# Minibinder design against peptidase inhibitor family I36

The target is a Streptomyces protein of peptidase inhibitor family I36, or possibly one domain of it.

Target sequence: MRKLATGIAATALVAGFAVGTSGGASAAPATPAAPQYQSCVSGYYCVWTFDSYTGTRYKFQYSNPDWSQTSQAGAYHNDQSSWNSGTSGMGVYLIGDGGRILGCLPDGHGWWHHNPANRGEGNQWTWAC

Starting binder: QLSEEERDAIYDRLFDEALAAEDYYGVLRVLQAAPRARSRELSRRLIEDSRRRGLMHPLNSAQ

Here is the predicted structure of the unmutated complex.
């Protein structure tokens, strides 16, 4: 049942006068939304719970061998995309089960889809990648 | 005093020993402790080994 919930907000807000109405003109809204990975704070490695940098975002400034032991334990085995916003030219290892490297991500790059998904356990900054 | 070549050989040995023992956290510790240039080279070896075993997937970029 996917009913479009009509806001029935029959509030006749004059504050929304004609100007507000014209502000919704479709001719103007060609501006695309900024890519979701741009929310990744400079100097951090960011991990999201859904593909394409969506869902809950976690961020790591330092290497963490075990996310489950951090305040951002929600990332543990719950990683579907990630982005490296590092500023020092370093890549980042995505660390999985038993300390195995799942991938090596250069700065300014991301994985819009982790494959395998949800196997990440930690991250380590590296001069490789 | 050890030469750079001699120091690199020590890190290579520690890396190889950890990898052979399947001590992947040990591998990661060696990579973190090694000098930048050596760590980069050992990391490349690890990544290549992982790809041969099918443990890593190709890099994909922002959508």
């Amino acid at each position: 049942m996917r009913k479009l919930a009509t806001g029935i907000a029959a509030t006749a807000l004059v504050a929304g006068f004609a100007v507000g109405t014209s502000g919704g003109a479709s001719a103007a809204p060609a501006t695309p939304a900024a890519p979701q990975y741009q929310s990744c704070v400079s100097g951090y490695y960011c991990v999201w719970t859904f593909d394409s940098y969506t869902g809950t975002r976690y961020k790591f400034q330092y290497s963490n061998p075990d996310w489950s032991q951090t305040s951002q334990a929600g990332a543990y085995h719950n990683d579907q995309s990630s982005w490296n916003s590092g500023t020092s030219g370093m890549g980042v290892y995505l660390i999985g089960d038993g300390g195995r490297i799942l991938g090596c991500l250069p700065d300014g790059h991301g994985w819009w889809h982790h494959n395998p998904a949800n196997r990440g356990e930690g991250n380590q900054w590296t001069w490789a990648c | 005093q050890l030469s750079e070549e001699e120091r690199d050989a020590i890190y290579d040995r520690l890396f190889d020993e950890a990898l052979a023992a399947e001590d992947y956290y040990g591998v990661l510790r060696v990579l973190q402790a090694a000098p930048r240039a050596r760590s980069r080279e050992l990391s490349r070896r690890l990544i290549e080994d992982s790809r041969r075993r099918g443990l890593m997937h190709p890099l994909n970029s922002a959508q």

All structures and binding changes described here are computed predictions, not measurements.

## 1. Q32R

The Q32R interface is predicted to be better than that of the starting binder. In helix 2, Q32 only rests against target Q124, whereas arginine keeps that contact and adds a hydrogen bond. Its longer reach and extra donor groups plausibly suit the target's amide. Binder I47 also picks up target C129. This variant becomes the current lead.

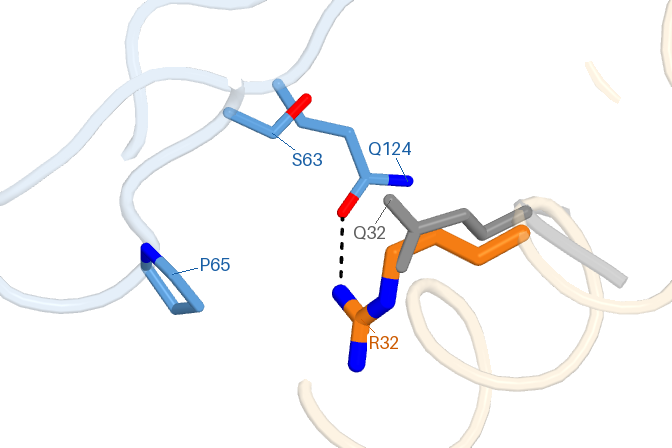
Q32R near target S63, P65 and Q124, with the old side chain in gray, the new one in orange and target residues in blue. In every panel, a dashed line is a polar contact in that particular model; the description keeps to bonds found in a majority of the models.

## 2. S39R, H57M, S61L

With S39R, H57M and S61L, predicted affinity sinks far below the current lead. Before mutation, S39 in helix 3 grazes target W127, loop residue H57 lies against target N115, and S61 in helix 4 brushes target G110 and W112. The variant has no reliable bound structure, so the loss cannot be traced to any one mutation. None is kept.

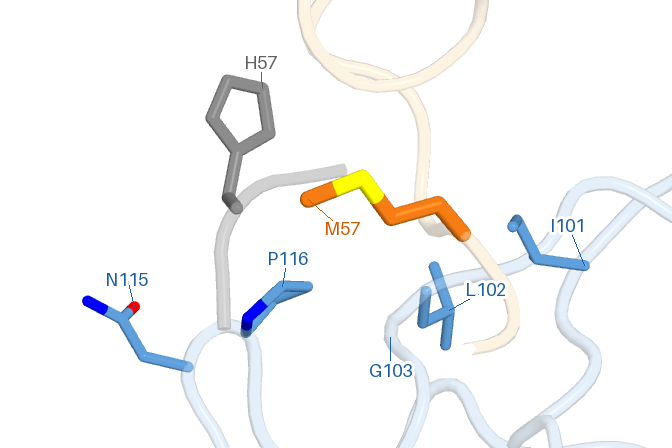
H57M, overlaid on the earlier design's pose, with target I101, L102, G103, N115 and P116.

## 3. R36P

Against the current lead, R36P computes as negative for binding. Arginine and proline both sit against target W127 from this helix 3 position, so the contacts do not explain the drop. The lead retains R36.

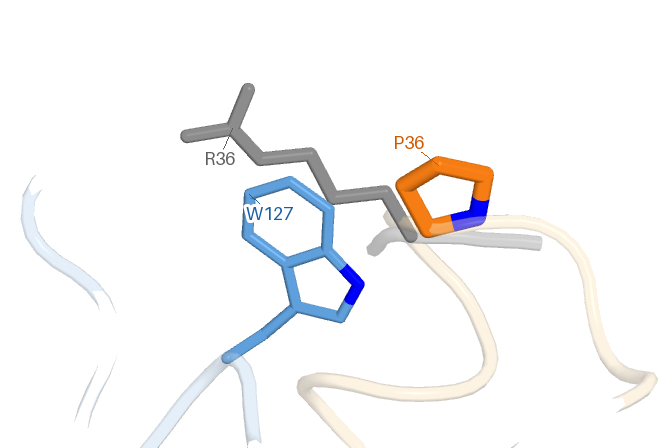
R36P beside target W127.

## 4. R32W, I47E

Modelled binding deteriorates sharply after R32W and I47E, and both are discarded. Tryptophan touches target S63 and Q124 but gives up arginine's hydrogen bond. In helix 3, I47 lies against target Y93, C104 and C129; glutamate hydrogen-bonds to Y93 and keeps C104 but loses C129. Binder L31 also leaves target Y93, and binder Q63 leaves target W112. Placing a charge on a largely nonpolar patch may be costly, though the two mutations cannot be separated.

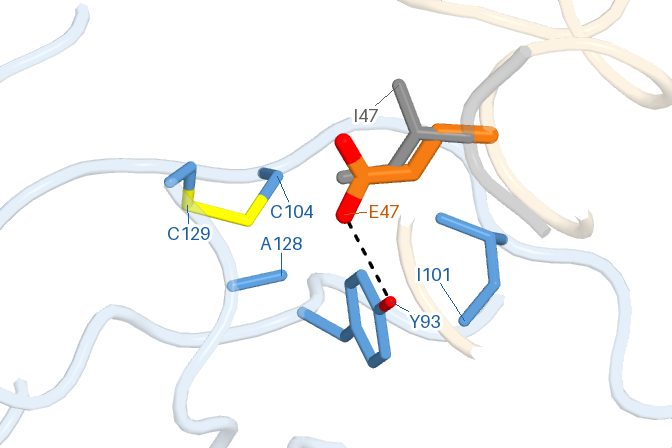
I47E among target Y93, I101, C104, A128 and C129.

## 5. L28E

The L28E mutant shows greatly diminished predicted binding. L28, in helix 2, nestles among target Y93, I95, G99 and Q124, and its backbone hydrogen-bonds to Q124. With glutamate, the binder cannot be placed on the target with confidence. A carboxylate probably pays too much for shedding water in this mostly hydrophobic site. L28 stays.

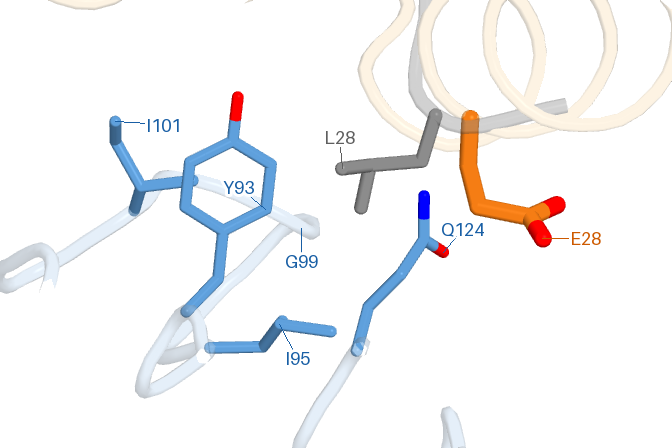
L28E, superimposed on the earlier design's pose, with target Y93, I95, G99, I101 and Q124.

## 6. P58N

P58N is expected to leave the binder about as potent as the current lead. P58, in helix 4, only skims target N115, while N58 forms a backbone-to-backbone hydrogen bond with it. Unlike proline, asparagine has a backbone NH to offer, but the added bond brings no clear benefit and the lead is unchanged.

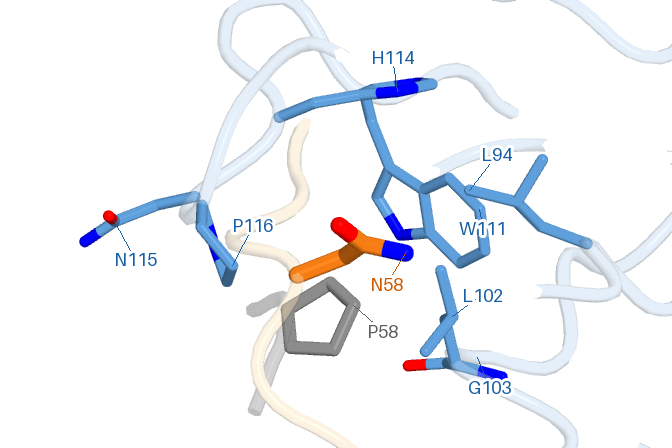
P58N with target L102, W111, H114, N115 and P116.

## 7. L46M

The L46M interface is predicted to be much worse than that of the current lead. L46, in helix 3, bridges target Y93 and I101, but methionine touches only I101. Binder I47 also loses target C129, and binder Q63 loses target W112. A slender, flexible side chain seems less able to cover both sides of this patch, and leucine is retained.

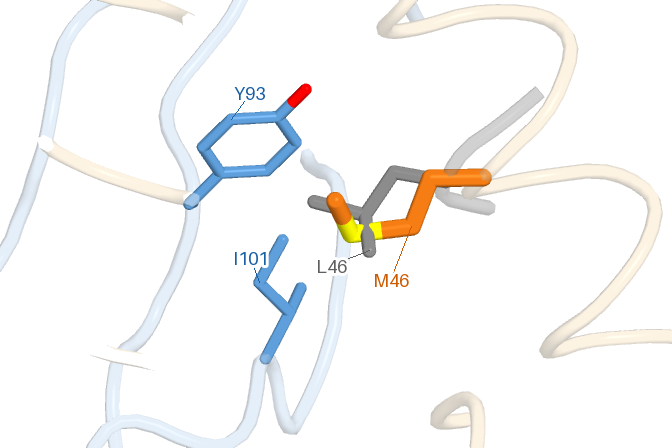
L46M next to target Y93 and I101.

## 8. M56V

The M56V variant's computed affinity falls well below the current lead. From the loop before helix 4, M56 spans target strand residues I101, L102 and G103. Valine keeps the latter two but appears too short to reach I101. Binder I47 gains target I101 while losing target C129, suggesting that the neighboring packing shifts. The mutation is dropped.

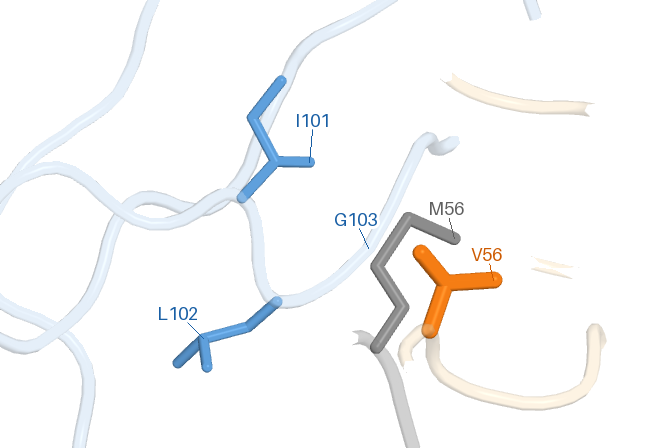
M56V along target I101, L102 and G103.

## 9. H57N, A62I

H57N with A62I computes as strongly negative for binding relative to the current lead. In the lead, H57 contacts target N115, and A62 in helix 4 lightly touches target Y53, W83, H109 and G110. No dependable complex emerges for the variant, leaving the contribution of each mutation unclear. Neither carries forward.

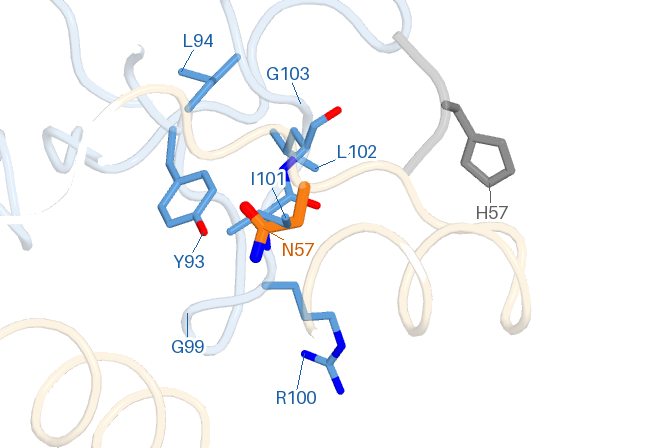
H57N, laid onto the earlier design's pose, with target Y93, R100, I101, L102 and G103.

## 10. L28H

Predicted binding worsens greatly after L28H. Histidine retains leucine's contacts with target Y93, I95 and Q124, along with the backbone bond to Q124, and hydrogen-bonds to the target G99 backbone instead of packing there. Binder E22 even gains a salt bridge to target R100. As with glutamate, a polar group seems a poor exchange for leucine's nonpolar fit, despite the new bonds. L28 stays.

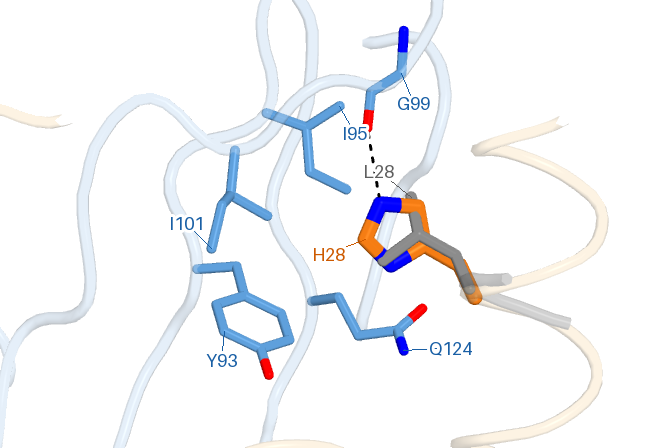
L28H among target Y93, I95, G99, I101 and Q124.

## 11. S50N, L55F, H57N

In the S50N, L55F, H57N mutant, modelled binding is diminished. S50 in helix 3 rests on target I101, whereas asparagine hydrogen-bonds to that residue's backbone. Loop residue L55 only skims target R100, I101 and L102, while phenylalanine settles against R100. N57 has just glancing contact with target L102, N115 and P116. Loosening histidine's hold on N115 may outweigh the additions, but no mutation is isolated and the lead stands.

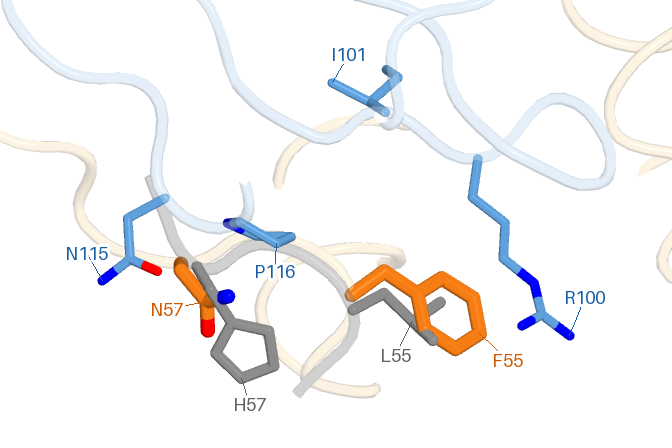
H57N and L55F with target R100, I101, N115 and P116.

## 12. L28F, L55M

L28F and L55M render the binder far less potent in the prediction, and neither is kept. F28 touches target Y93, I95, I101 and Q124, but loses leucine's G99 contact and backbone bond to Q124. M55, like leucine, hardly engages the target. Binder Y25 gains target P65, while binder L31 and S43 both lose their interactions with target Y93. The larger ring at 28 may push the helices out of position, which would mean that shape matters here as well as hydrophobicity.

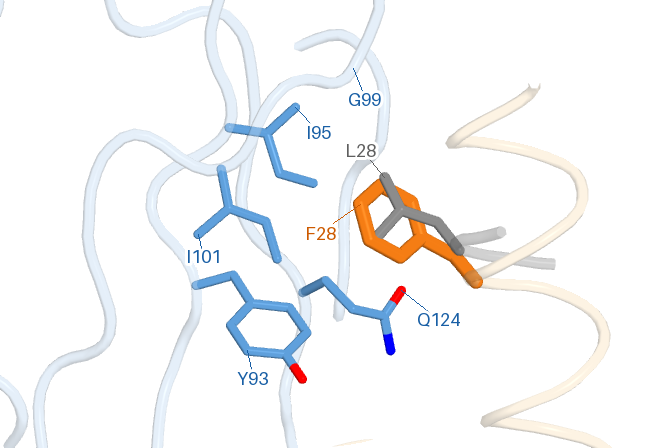
L28F among target Y93, I95, G99, I101 and Q124.

## 13. R36I, I47M, A62S

With R36I, I47M and A62S, the modelled interface is far worse than that of the current lead. I36 still lies on target W127, and S62 trades alanine's faint contacts for no consistent ones. M47 keeps target Y93 and C104 but, like glutamate, loses C129. Binder S43 also loses its hydrogen bond to target T126, and binder M56 leaves target I101. Isoleucine's branched shape may fit position 47 better, though the other mutations could contribute. All three are discarded.

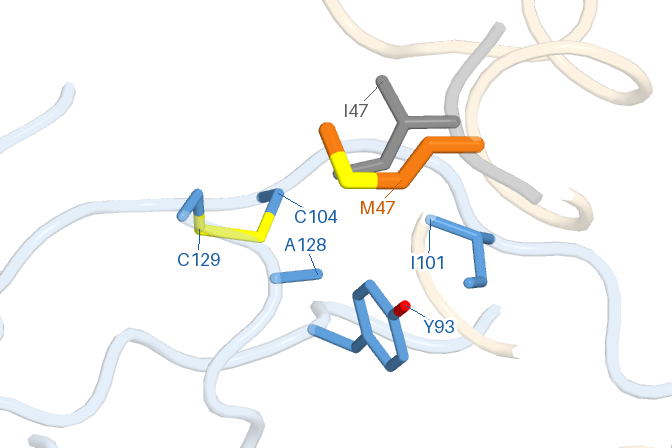
I47M with target Y93, I101, C104, A128 and C129.

## 14. S39N, L55Y

With S39N and L55Y, predicted affinity rises above the current lead. Where serine only grazes target W127, asparagine packs against it and hydrogen-bonds to its backbone. Tyrosine replaces leucine's light touch with firm contact on target R100, a natural partner for an aromatic ring. Phenylalanine makes that contact too in variant 11, which fares worse with different accompanying mutations, so the credit cannot go to the ring alone. Both mutations enter the current lead.

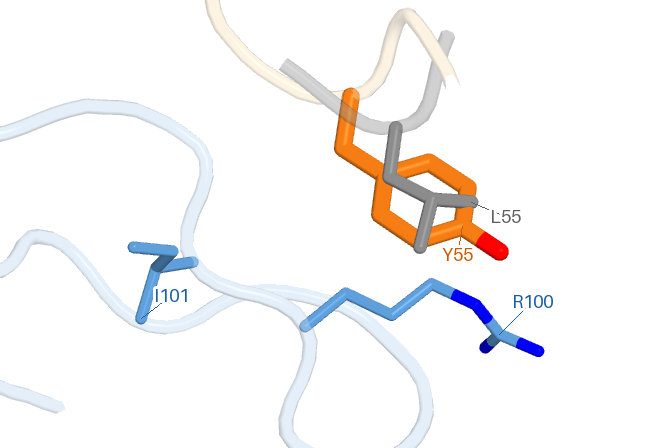
L55Y beside target R100 and I101.

## 15. R36P, M56I, A62Q

Compared with the current lead, R36P, M56I and A62Q together compute as positive for binding. P36 stays on target W127, and Q62 makes no lasting contact where alanine brushes target Y53 and W83. I56 covers target I101, L102 and G103 as methionine does, its extra carbon apparently supplying the reach that valine lacks. Binder S43 gains a hydrogen bond to the target A128 backbone.

R36P alone is unfavorable in variant 3, so either the other mutations outweigh it or its effect depends on its surroundings, which now include N39. All three join the current lead.

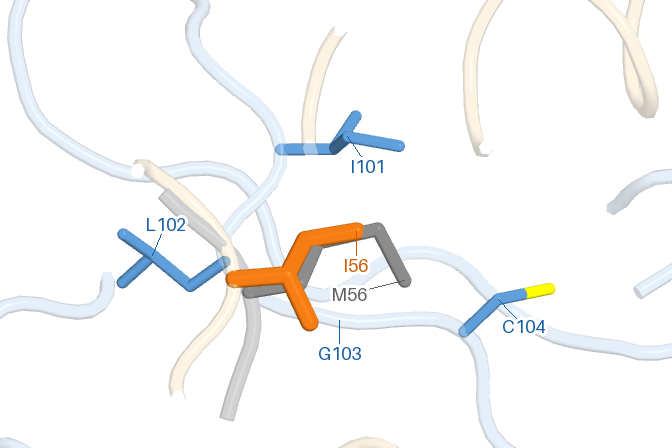
M56I along target I101, L102, G103 and C104.

## 16. Y24R, S43N

Computed binding deteriorates steeply after Y24R and S43N, and neither is adopted. Y24, in helix 2, lies on target G99 and R100. S43, in helix 3, hydrogen-bonds to target Y93, T126 and the A128 backbone. The variant yields no trustworthy binding mode. Arginine might repel target R100, and asparagine might be too large for serine's niche; either could account for the loss.

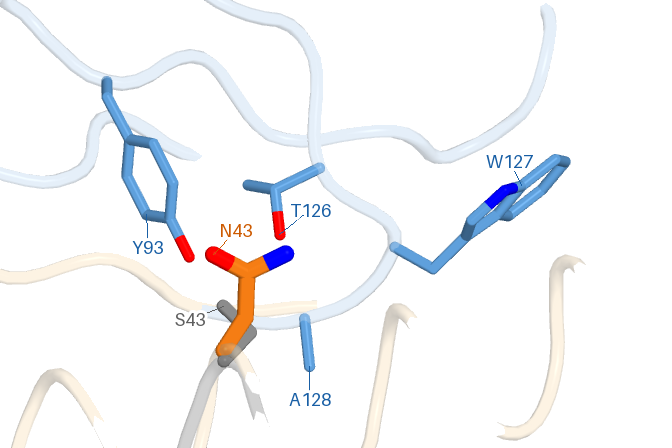
S43N, overlaid on the earlier design's pose, with target Y93, T126, W127 and A128.

## 17. L46F

In the L46F mutant, predicted binding is roughly preserved. Phenylalanine contacts both target Y93 and I101, as leucine does and methionine does not. Covering both therefore seems to matter more than the choice between a branched and an aromatic side chain. With no clear gain, the lead keeps L46.

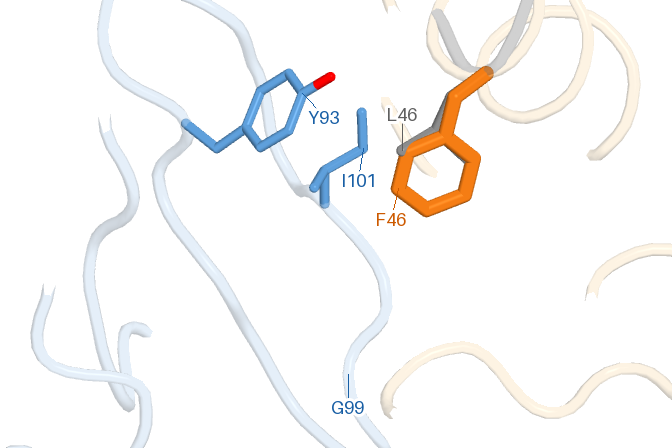
L46F near target Y93, G99 and I101.

## The resulting design

The best design overall is variant 15, carrying Q32R, R36P, S39N, L55Y, M56I and A62Q. Its interface is modelled with confidence, and it is predicted to bind far better than the starting binder.

Final binder: QLSEEERDAIYDRLFDEALAAEDYYGVLRVLRAAPPARNRELSRRLIEDSRRRGYIHPLNSQQ

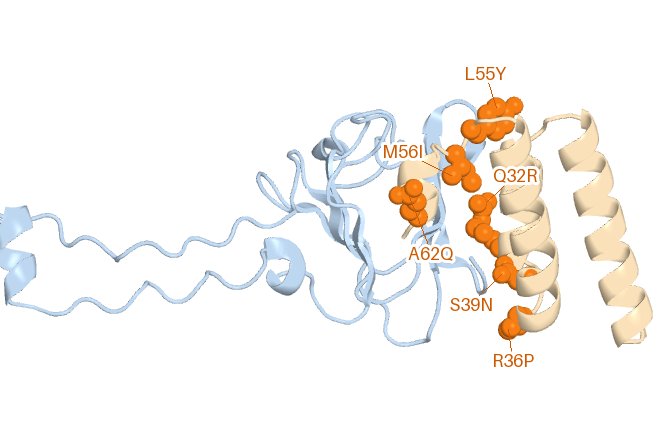
The whole final complex, with the target in pale blue, the binder in pale orange and side chains that differ from the start as orange spheres.

## What the target wants

The predictions favor closely fitted nonpolar side chains over the target's strands at Y93, I95 and I101–C104. On the binder, that means leucine at 28, leucine or phenylalanine at 46, isoleucine at 47 reaching target C129, and isoleucine or methionine at 56 reaching target I101.

Around this core, they favor arginine at binder position 32 to hydrogen-bond with target Q124. Binder N39 and S43 supply hydrogen bonds to the target's T126–A128 stretch, Y24 and Y55 lie against target R100, and H57 rests on target N115. These five are supported only by variants with several mutations, so their individual importance is less certain, as is any benefit from P36 or Q62.

The changes to avoid are polar or charged residues at binder position 28, methionine at 46 and valine at 56. Combinations that put phenylalanine at 28 or replace I47 or H57 also fare poorly. An extra hydrogen bond or salt bridge is not expected to make up for disturbed nonpolar packing.